# Designing a minibinder for a bacterial reactive intermediate/imine deaminase

The surface that the binder covers on this deaminase is built around an exposed strand near the N-terminus. The strand offers backbone groups for hydrogen bonding and leads into a loop, with a helix on one side and the C-terminal strand on the other.

The target sequence is: MVAGELVFTSGQIGIDPKTSEMVEGGFEAQAEQVLRNLAAVLEAAGSDMSQVLKTTVFLADMDDFNKMNEIYRRHFKEDPPARSTVQVARLPRNARIEIEAVALVRK

The starting design, a 74-residue minibinder, is: MRRRVKLILYVFDPRGDKVRRYTYEEDVDAPDDEEPLFRLIYRLARRLMSAVLDSLDDKEYYNVAVRVRVVDDD

Backbone model:
Amino acid sequence: MVAGELVFTSGQIGIDPKTSEMVEGGFEAQAEQVLRNLAAVLEAAGSDMSQVLKTTVFLADMDDFNKMNEIYRRHFKEDPPARSTVQVARLPRNARIEIEAVALVRK
Amino acid sequence: MRRRVKLILYVFDPRGDKVRRYTYEEDVDAPDDEEPLFRLIYRLARRLMSAVLDSLDDKEYYNVAVRVRVVDDD
């Protein structure tokens, strides 16, 4: 049945890979960094953002949904993945957003 | 049907460098229905990620990806 390979990523938060610290600039900066971190992990595993089938977005505050959606849309323009978005009580390191993904390995 | 599920887990440091690689294989007796197989694969991948993350230094933030391949037996 299945001929390809799947990639499951851990949840990504807005940690700057160079400093290992949460980026400054509030929700928008964190969301941008999360999506860059997700892209980097996927690339390292032999995938990329275009191969993502499903994401789960965890928000500290659902009032950030529209901001999240604007930024998210820039990173998933064509054939966007299925998405679930939920608000949680708290995220690691007081993050405002966390995203995990399931993707295909590039051929 | 007997199938072999192979999982390869990659651990990355915050800079994105791959610092660990784990391999796990299991033969499973899976029905023709794809839903039970997908549920099994999902549970195995999540369990492996959790176990490996628990074994790493709490002071560092690591990123993890699991690649999953299913191979039919002859």

All structures here are modelled, and every effect comes from comparing predicted interfaces, with nothing measured.

At the start, the binder's third strand pairs with the target: its Val64, Val66 and Val68 make backbone hydrogen bonds with the target's Ser10, Phe8 and Leu6, respectively. The binder's helix lies over that Phe8 ring. Each trial edits the working design, meaning the best so far, and is compared with it.

## The paired strand and the adjoining loops

Trial 1 makes the binder edits Y42A and V66A, and the predicted outcome is a loss. Tyr42 in the helix rests on the target's Phe8, while Val66 bonds to that residue's backbone. The variant cannot be placed on the target with confidence. Trimming both side chains may leave the ring poorly covered, but the edits cannot be judged separately here.

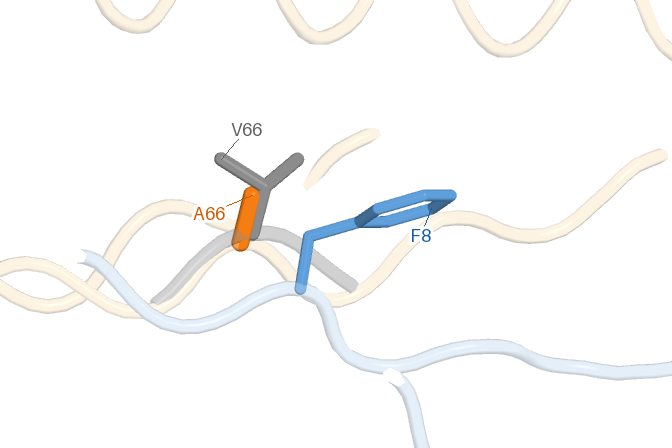
V66A is shown beside the target's Phe8, with the old side chain gray, the new one orange and target residues blue. Only one of the repeated predictions is pictured each time, with dashes for its possible hydrogen bonds; some don't hold up in repeat predictions, and the text doesn't count them.

Trial 2 combines A65F and D72M, and the modelled consequence is weakened binding. Ala65, in the third strand, grazes the target's Val7, Phe8, Thr9, Val41 and Ala45, and Asp72, in the tail, just reaches the target's Met1. The variant has no reliable pose. A large ring may not fit in the enclosed space at position 65, though D72M could also contribute.

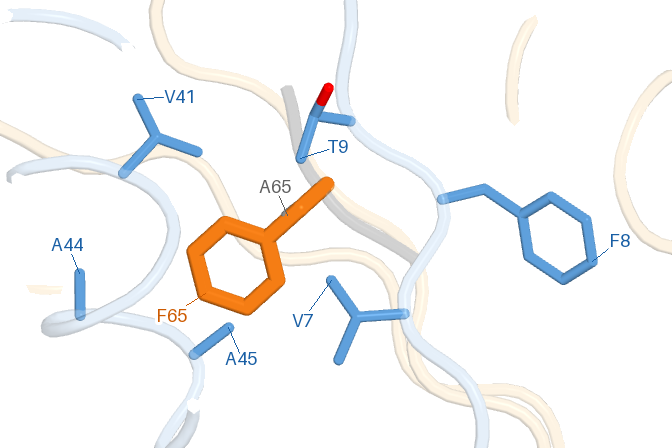
A65F is shown among the target's Val7, Phe8, Thr9, Val41, Ala44 and Ala45.

For the K59Y and E60F variant of trial 3, predicted affinity declines. Both original loop residues brush the target's Arg93, and Glu60 also its Ser20. With aromatic rings in place of these charged side chains, the pose is uncertain. Losing an acid near an arginine is a possible cause.

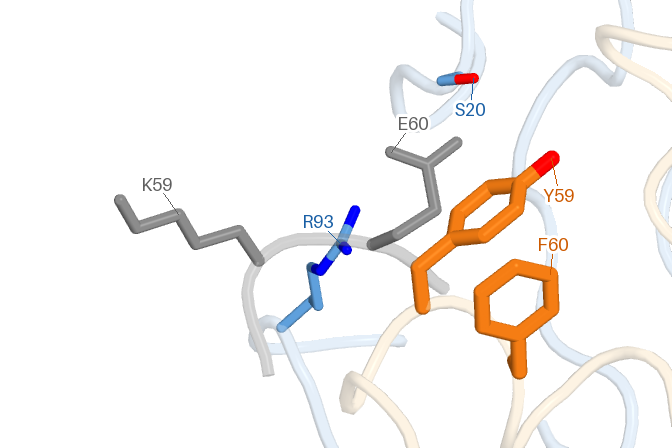
E60F and K59Y are shown near the target's Ser20 and Arg93, with the variant laid onto the earlier design's pose.

In trial 4, the computed outcome for Y61D with V64I is a wash. Tyr61, in a loop, hydrogen-bonds to the backbone of the target's Gly11 and lies against its Ile13 and Ile15, while Val64 pairs with its Ser10. The variant's placement is doubtful, so the tie is weak evidence that aspartate can replace the ring. The starting design remains the working design.

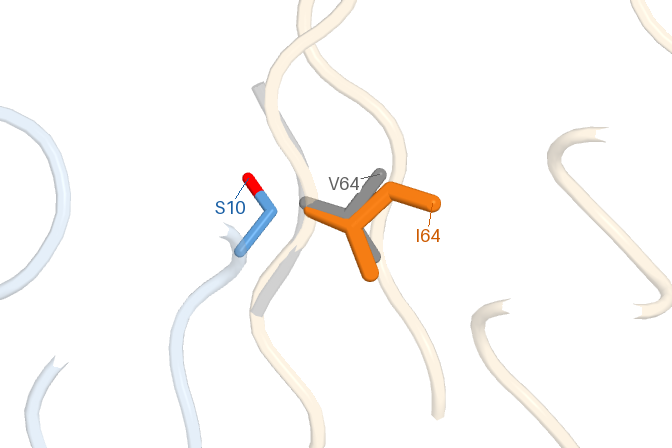
V64I is shown next to the target's Ser10.

## The helix and the ends of the paired strand

Trial 5 introduces R46Y and R69K, with strengthened binding as the predicted consequence. In the helix, Arg46 forms a salt bridge with the target's Glu100, whereas Tyr46 finds no stable partner in this model. In the strand, Lys69 still leans on the target's Glu5 but lacks the salt bridge of Arg69. The binder's Met49 now settles against the target's Ser10. A closer-seated helix may outweigh the lost charge pairs, although neither edit is isolated. Both are carried forward.

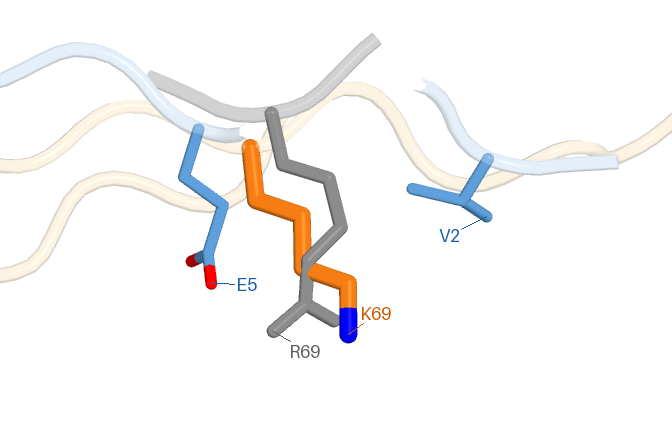
R69K is shown near the target's Val2 and Glu5.

With D58E and K69M in trial 6, modelled affinity falls. Asp58, in a loop, has no lasting target contact, and Lys69 lies against the target's Glu5. The variant yields no trustworthy pose. Methionine removes a positive charge beside that acid, which may matter, but the loop edit cannot be excluded.

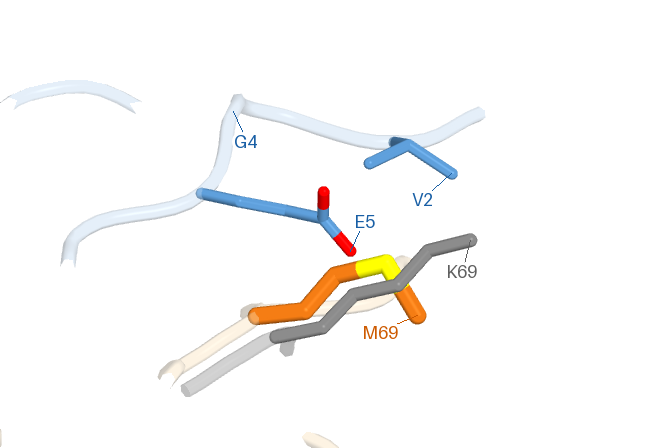
K69M is shown near the target's Val2, Gly4 and Glu5.

Trial 7 pairs R21E with V64I, and the predicted result is a gain. Position 21, in the second strand, makes no steady target contact as either residue. Ile64 keeps the backbone bonds of valine to the target's Ser10, and its branched side chain is similarly suited to a strand. Elsewhere, the binder's Pro14 now touches the target's Ser20, and its Arg15 hydrogen-bonds to the same serine. The benefit may therefore be indirect. Both edits join the working design.

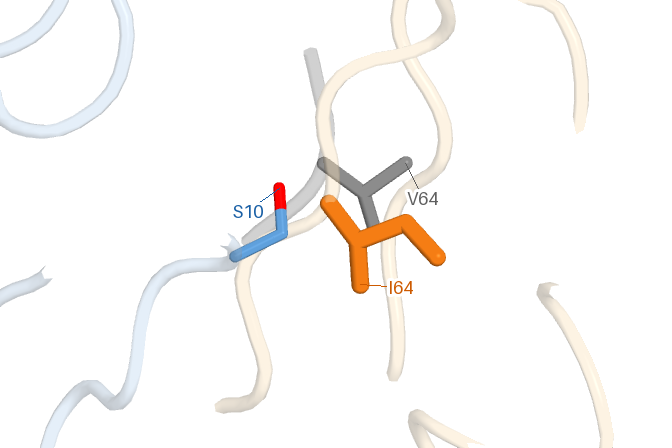
V64I is shown beside the target's Ser10.

Trial 8 tests V66A alone, and binding is predicted to be preserved. Alanine retains the bond to the target's Phe8, as expected for an interaction between backbones. The binder's Tyr46 gains a hydrogen bond to the backbone of the target's Thr9, while its Met49 leaves the target's Ser10. The edit is not kept.

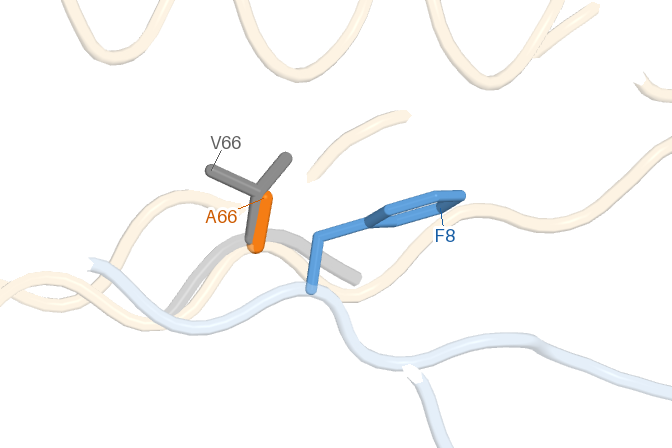
V66A is shown against the target's Phe8.

## The helix face and the binder's sheet

For trial 9, with E34P, L37A and F38Y, predicted affinity declines. Glu34, in the loop before the helix, touches the target's Met1, and proline gives up that contact. Position 37 has no steady target contact before or after. Tyr38 keeps the contact of Phe38 with the target's Leu6 and adds its Ala3. Proline's rigidity, lost support from Leu37 or a hydroxyl on a nonpolar patch could each be responsible.

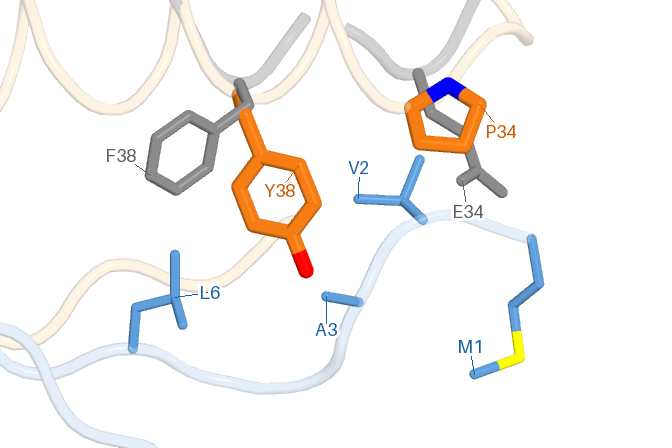
F38Y and E34P are shown near the target's Met1, Val2, Ala3 and Leu6.

In trial 10, the computed outcome for R39N is a gain. Neither side chain at this helix position holds a target contact. However, the neighbouring Phe38 now reaches the target's Phe8 and Val102, and the binder's Tyr46 bonds to the backbone of the target's Thr9. This lone edit seems to act indirectly, perhaps by letting the helix settle onto the nonpolar patch. It is carried forward.

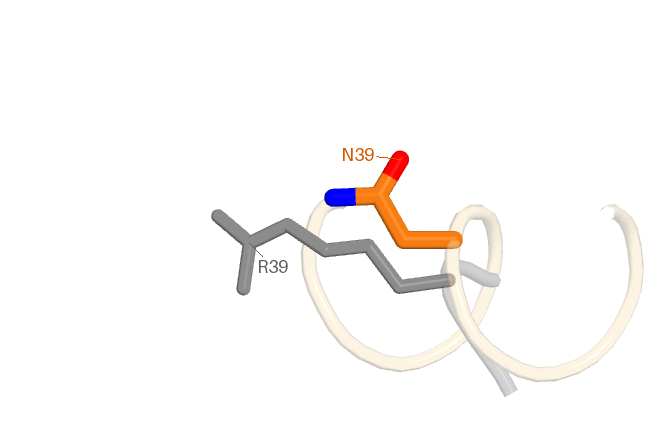
R39N is shown with no target residue close enough to be drawn.

Trial 11 makes I41A and Y42A, and the expected consequence is weaker binding. Both original helix residues press on the target's Phe8. Ala42 still does, but Ala41 only skims it and the target's Leu6. The binder's Tyr46 loses its hold on the target's Thr9 and Glu100, and a new contact between the binder's Tyr10 and the target's Ala45 does not compensate. The patch around the ring appears to need bulk from this pair.

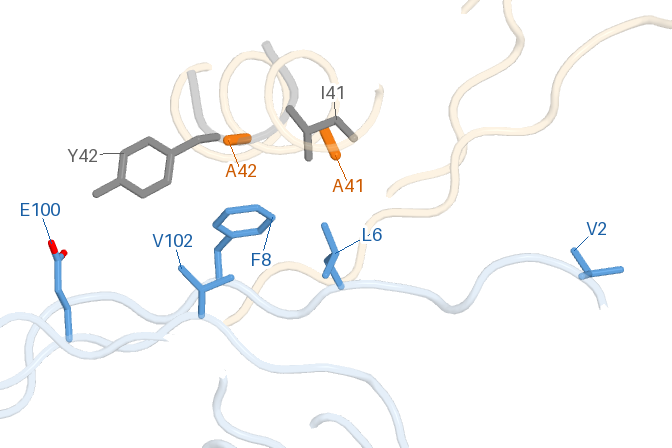
Y42A and I41A are shown facing the target's Val2, Leu6, Phe8, Glu100 and Val102.

With Y10I, K18E and V66A in trial 12, modelled affinity drops. In the first strand, Ile10 meets the target's Ala44 and Ala45, where Tyr10 had no steady contact. Loop position 18 stays uninvolved, and Ala66 keeps its backbone bond. Other contacts appear, including a salt bridge from the binder's Glu60 to the target's Arg93, but its Pro14 and Arg15 leave the target's Ser20 and its Met49 leaves the target's Ser10. The binder seems to shift, trading old contacts for less useful ones.

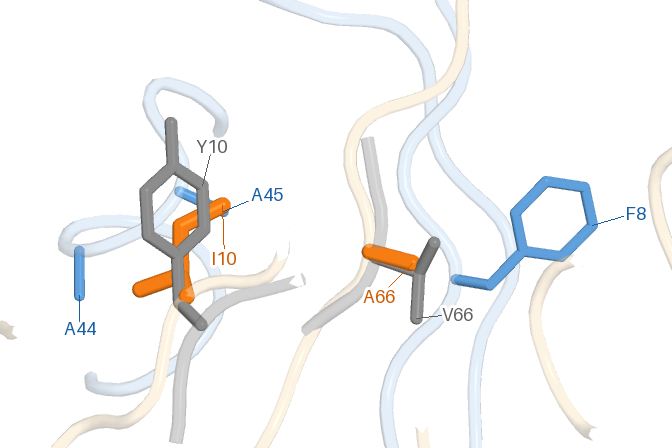
V66A and Y10I are shown with the target's Phe8, Ala44 and Ala45.

Trial 13 combines Y62Q and V66A, and the predicted outcome is a large loss. Tyr62, just before the third strand, only grazes the target's Ser10, while Gln62 bonds to it through its own backbone. Ala66 stays paired with the target's Phe8. Yet the binder's Arg15, Phe38 and Tyr61 lose contact with the target's Ser20, Phe8 and Ile15, respectively, suggesting a widespread disturbance.

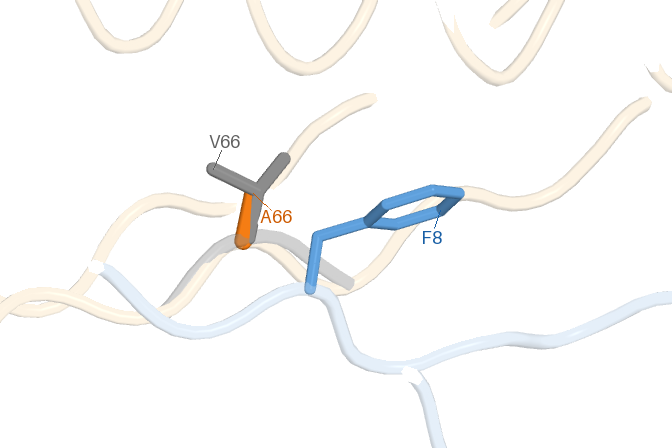
V66A is shown next to the target's Phe8.

Trial 14 applies V66A alone to the same working design, and predicted binding is preserved. The backbone bond to the target's Phe8 survives, although the binder's Met49 again leaves the target's Ser10. This points to Y62Q, alone or in combination, as the source of the preceding loss. The tyrosine may brace the binder's own structure. V66A is not adopted here.

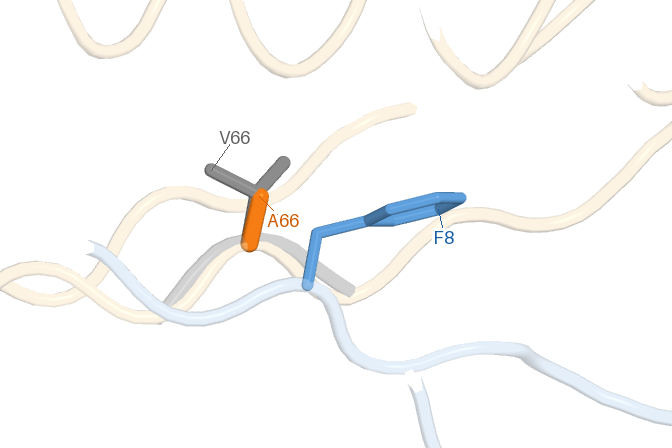
V66A is shown with the target's Phe8.

## The strand beside the target's Gln12, and the binder's flanks

For the I8V, N63V and V66A variant of trial 15, predicted affinity improves. Position 8, in the binder's first strand, has no steady target contact either way. Val63 keeps the contact of Asn63 with the target's Gln12 but loses the one with its Val41, and Ala66 stays paired with its Phe8. The binder's Arg67 now lies against the target's Ala45 and hydrogen-bonds to its backbone. Valine favors strands more than asparagine does and may steady the pairing, though its role is not isolated. All three edits are kept.

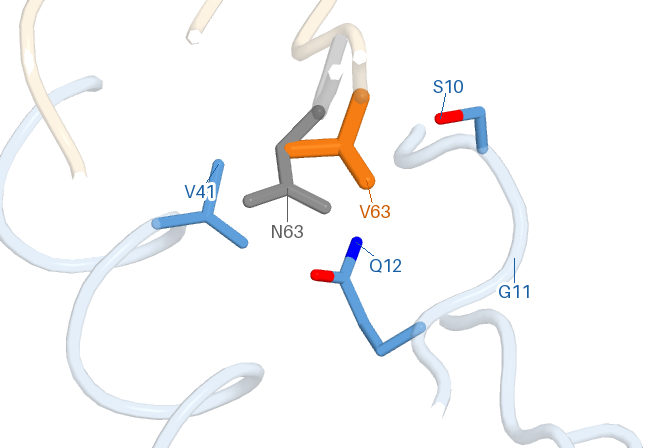
N63V is shown among the target's Ser10, Gly11, Gln12 and Val41.

In trial 16, the computed outcome for V63L is a large loss. Valine sits against the target's Gln12, whereas leucine makes only glancing contact with it and with the target's Ser10. The binder's Met49 and Arg67 stop packing on the target's Ser10 and Glu5, respectively, despite a new hydrogen bond from its Tyr42 to the target's Glu100. Leucine is bulkier than either valine or asparagine and probably fits this spot poorly.

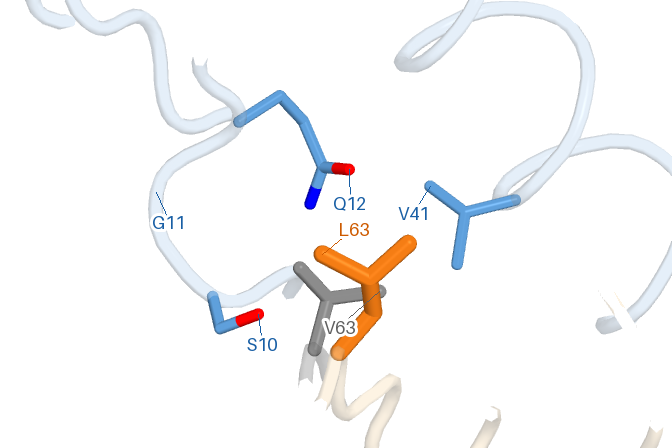
V63L is shown among the target's Ser10, Gly11, Gln12 and Val41.

Trial 17 makes L9I and E35R, and the predicted consequence is much weaker binding. Position 9, in the first strand, has no steady target contact before or after. In the loop, Arg35 just reaches the target's Met1, where Glu35 held no contact. The binder's Val63 gains the target's Val41, but its Phe38 slips off the target's Phe8. These small changes do not explain so large an effect.

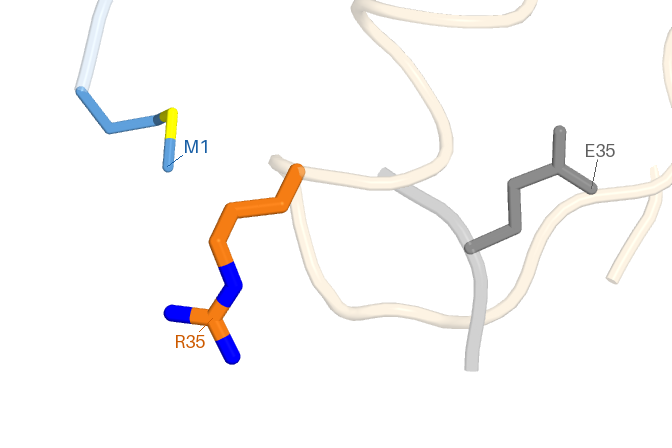
E35R is shown near the target's Met1, with the old binder laid onto the new pose.

## The whole interface

The best design overall comes from trial 15 and carries I8V, R21E, R39N, R46Y, N63V, V64I, V66A and R69K. It is predicted to bind far better than the starting design, and its interface is modelled with confidence.

Its sequence is: MRRRVKLVLYVFDPRGDKVREYTYEEDVDAPDDEEPLFNLIYRLAYRLMSAVLDSLDDKEYYVIAARVKVVDDD

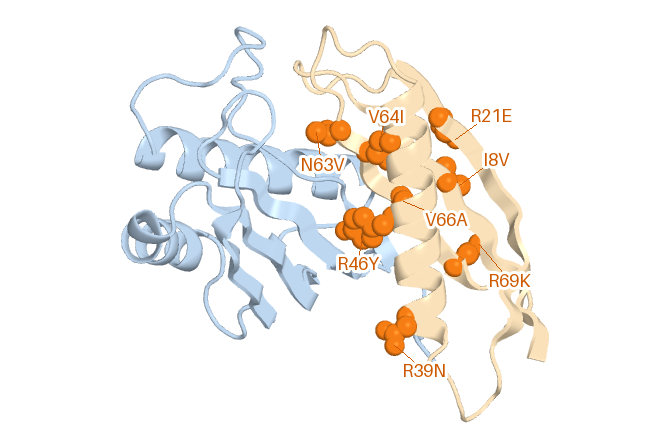
The final complex is shown with the target pale blue, the binder pale orange and the side chains that differ from the start as orange spheres.

The predictions favor a binder strand that pairs with the target's Leu6, Phe8 and Ser10 through positions 68, 66 and 64. Position 66 accepts valine or alanine, while the preferred designs keep alanine at 65 and a compact valine at 63. The binder's Arg67 and Lys69 supply positive charge beside the target's Glu5.

They also favor a helix that covers the target's Phe8 with large nonpolar and aromatic side chains: Phe38, Ile41, Tyr42, Tyr46 and Met49, around the small Ala45. At the edge, the binder's Tyr61 lies on the target's Ile13 and Ile15, and its Pro14 and Arg15 meet the target's Ser20. Positions away from the target matter too, as the binder's Asn39 shows.

The changes to avoid, according to the predictions, are leucine at binder position 63, glutamine in place of Tyr62, alanines at both 41 and 42, and L9I together with E35R. Added aromatic bulk at 59, 60 or 65 and loss of the charge at 69 are also suspect, though each is seen only alongside another edit.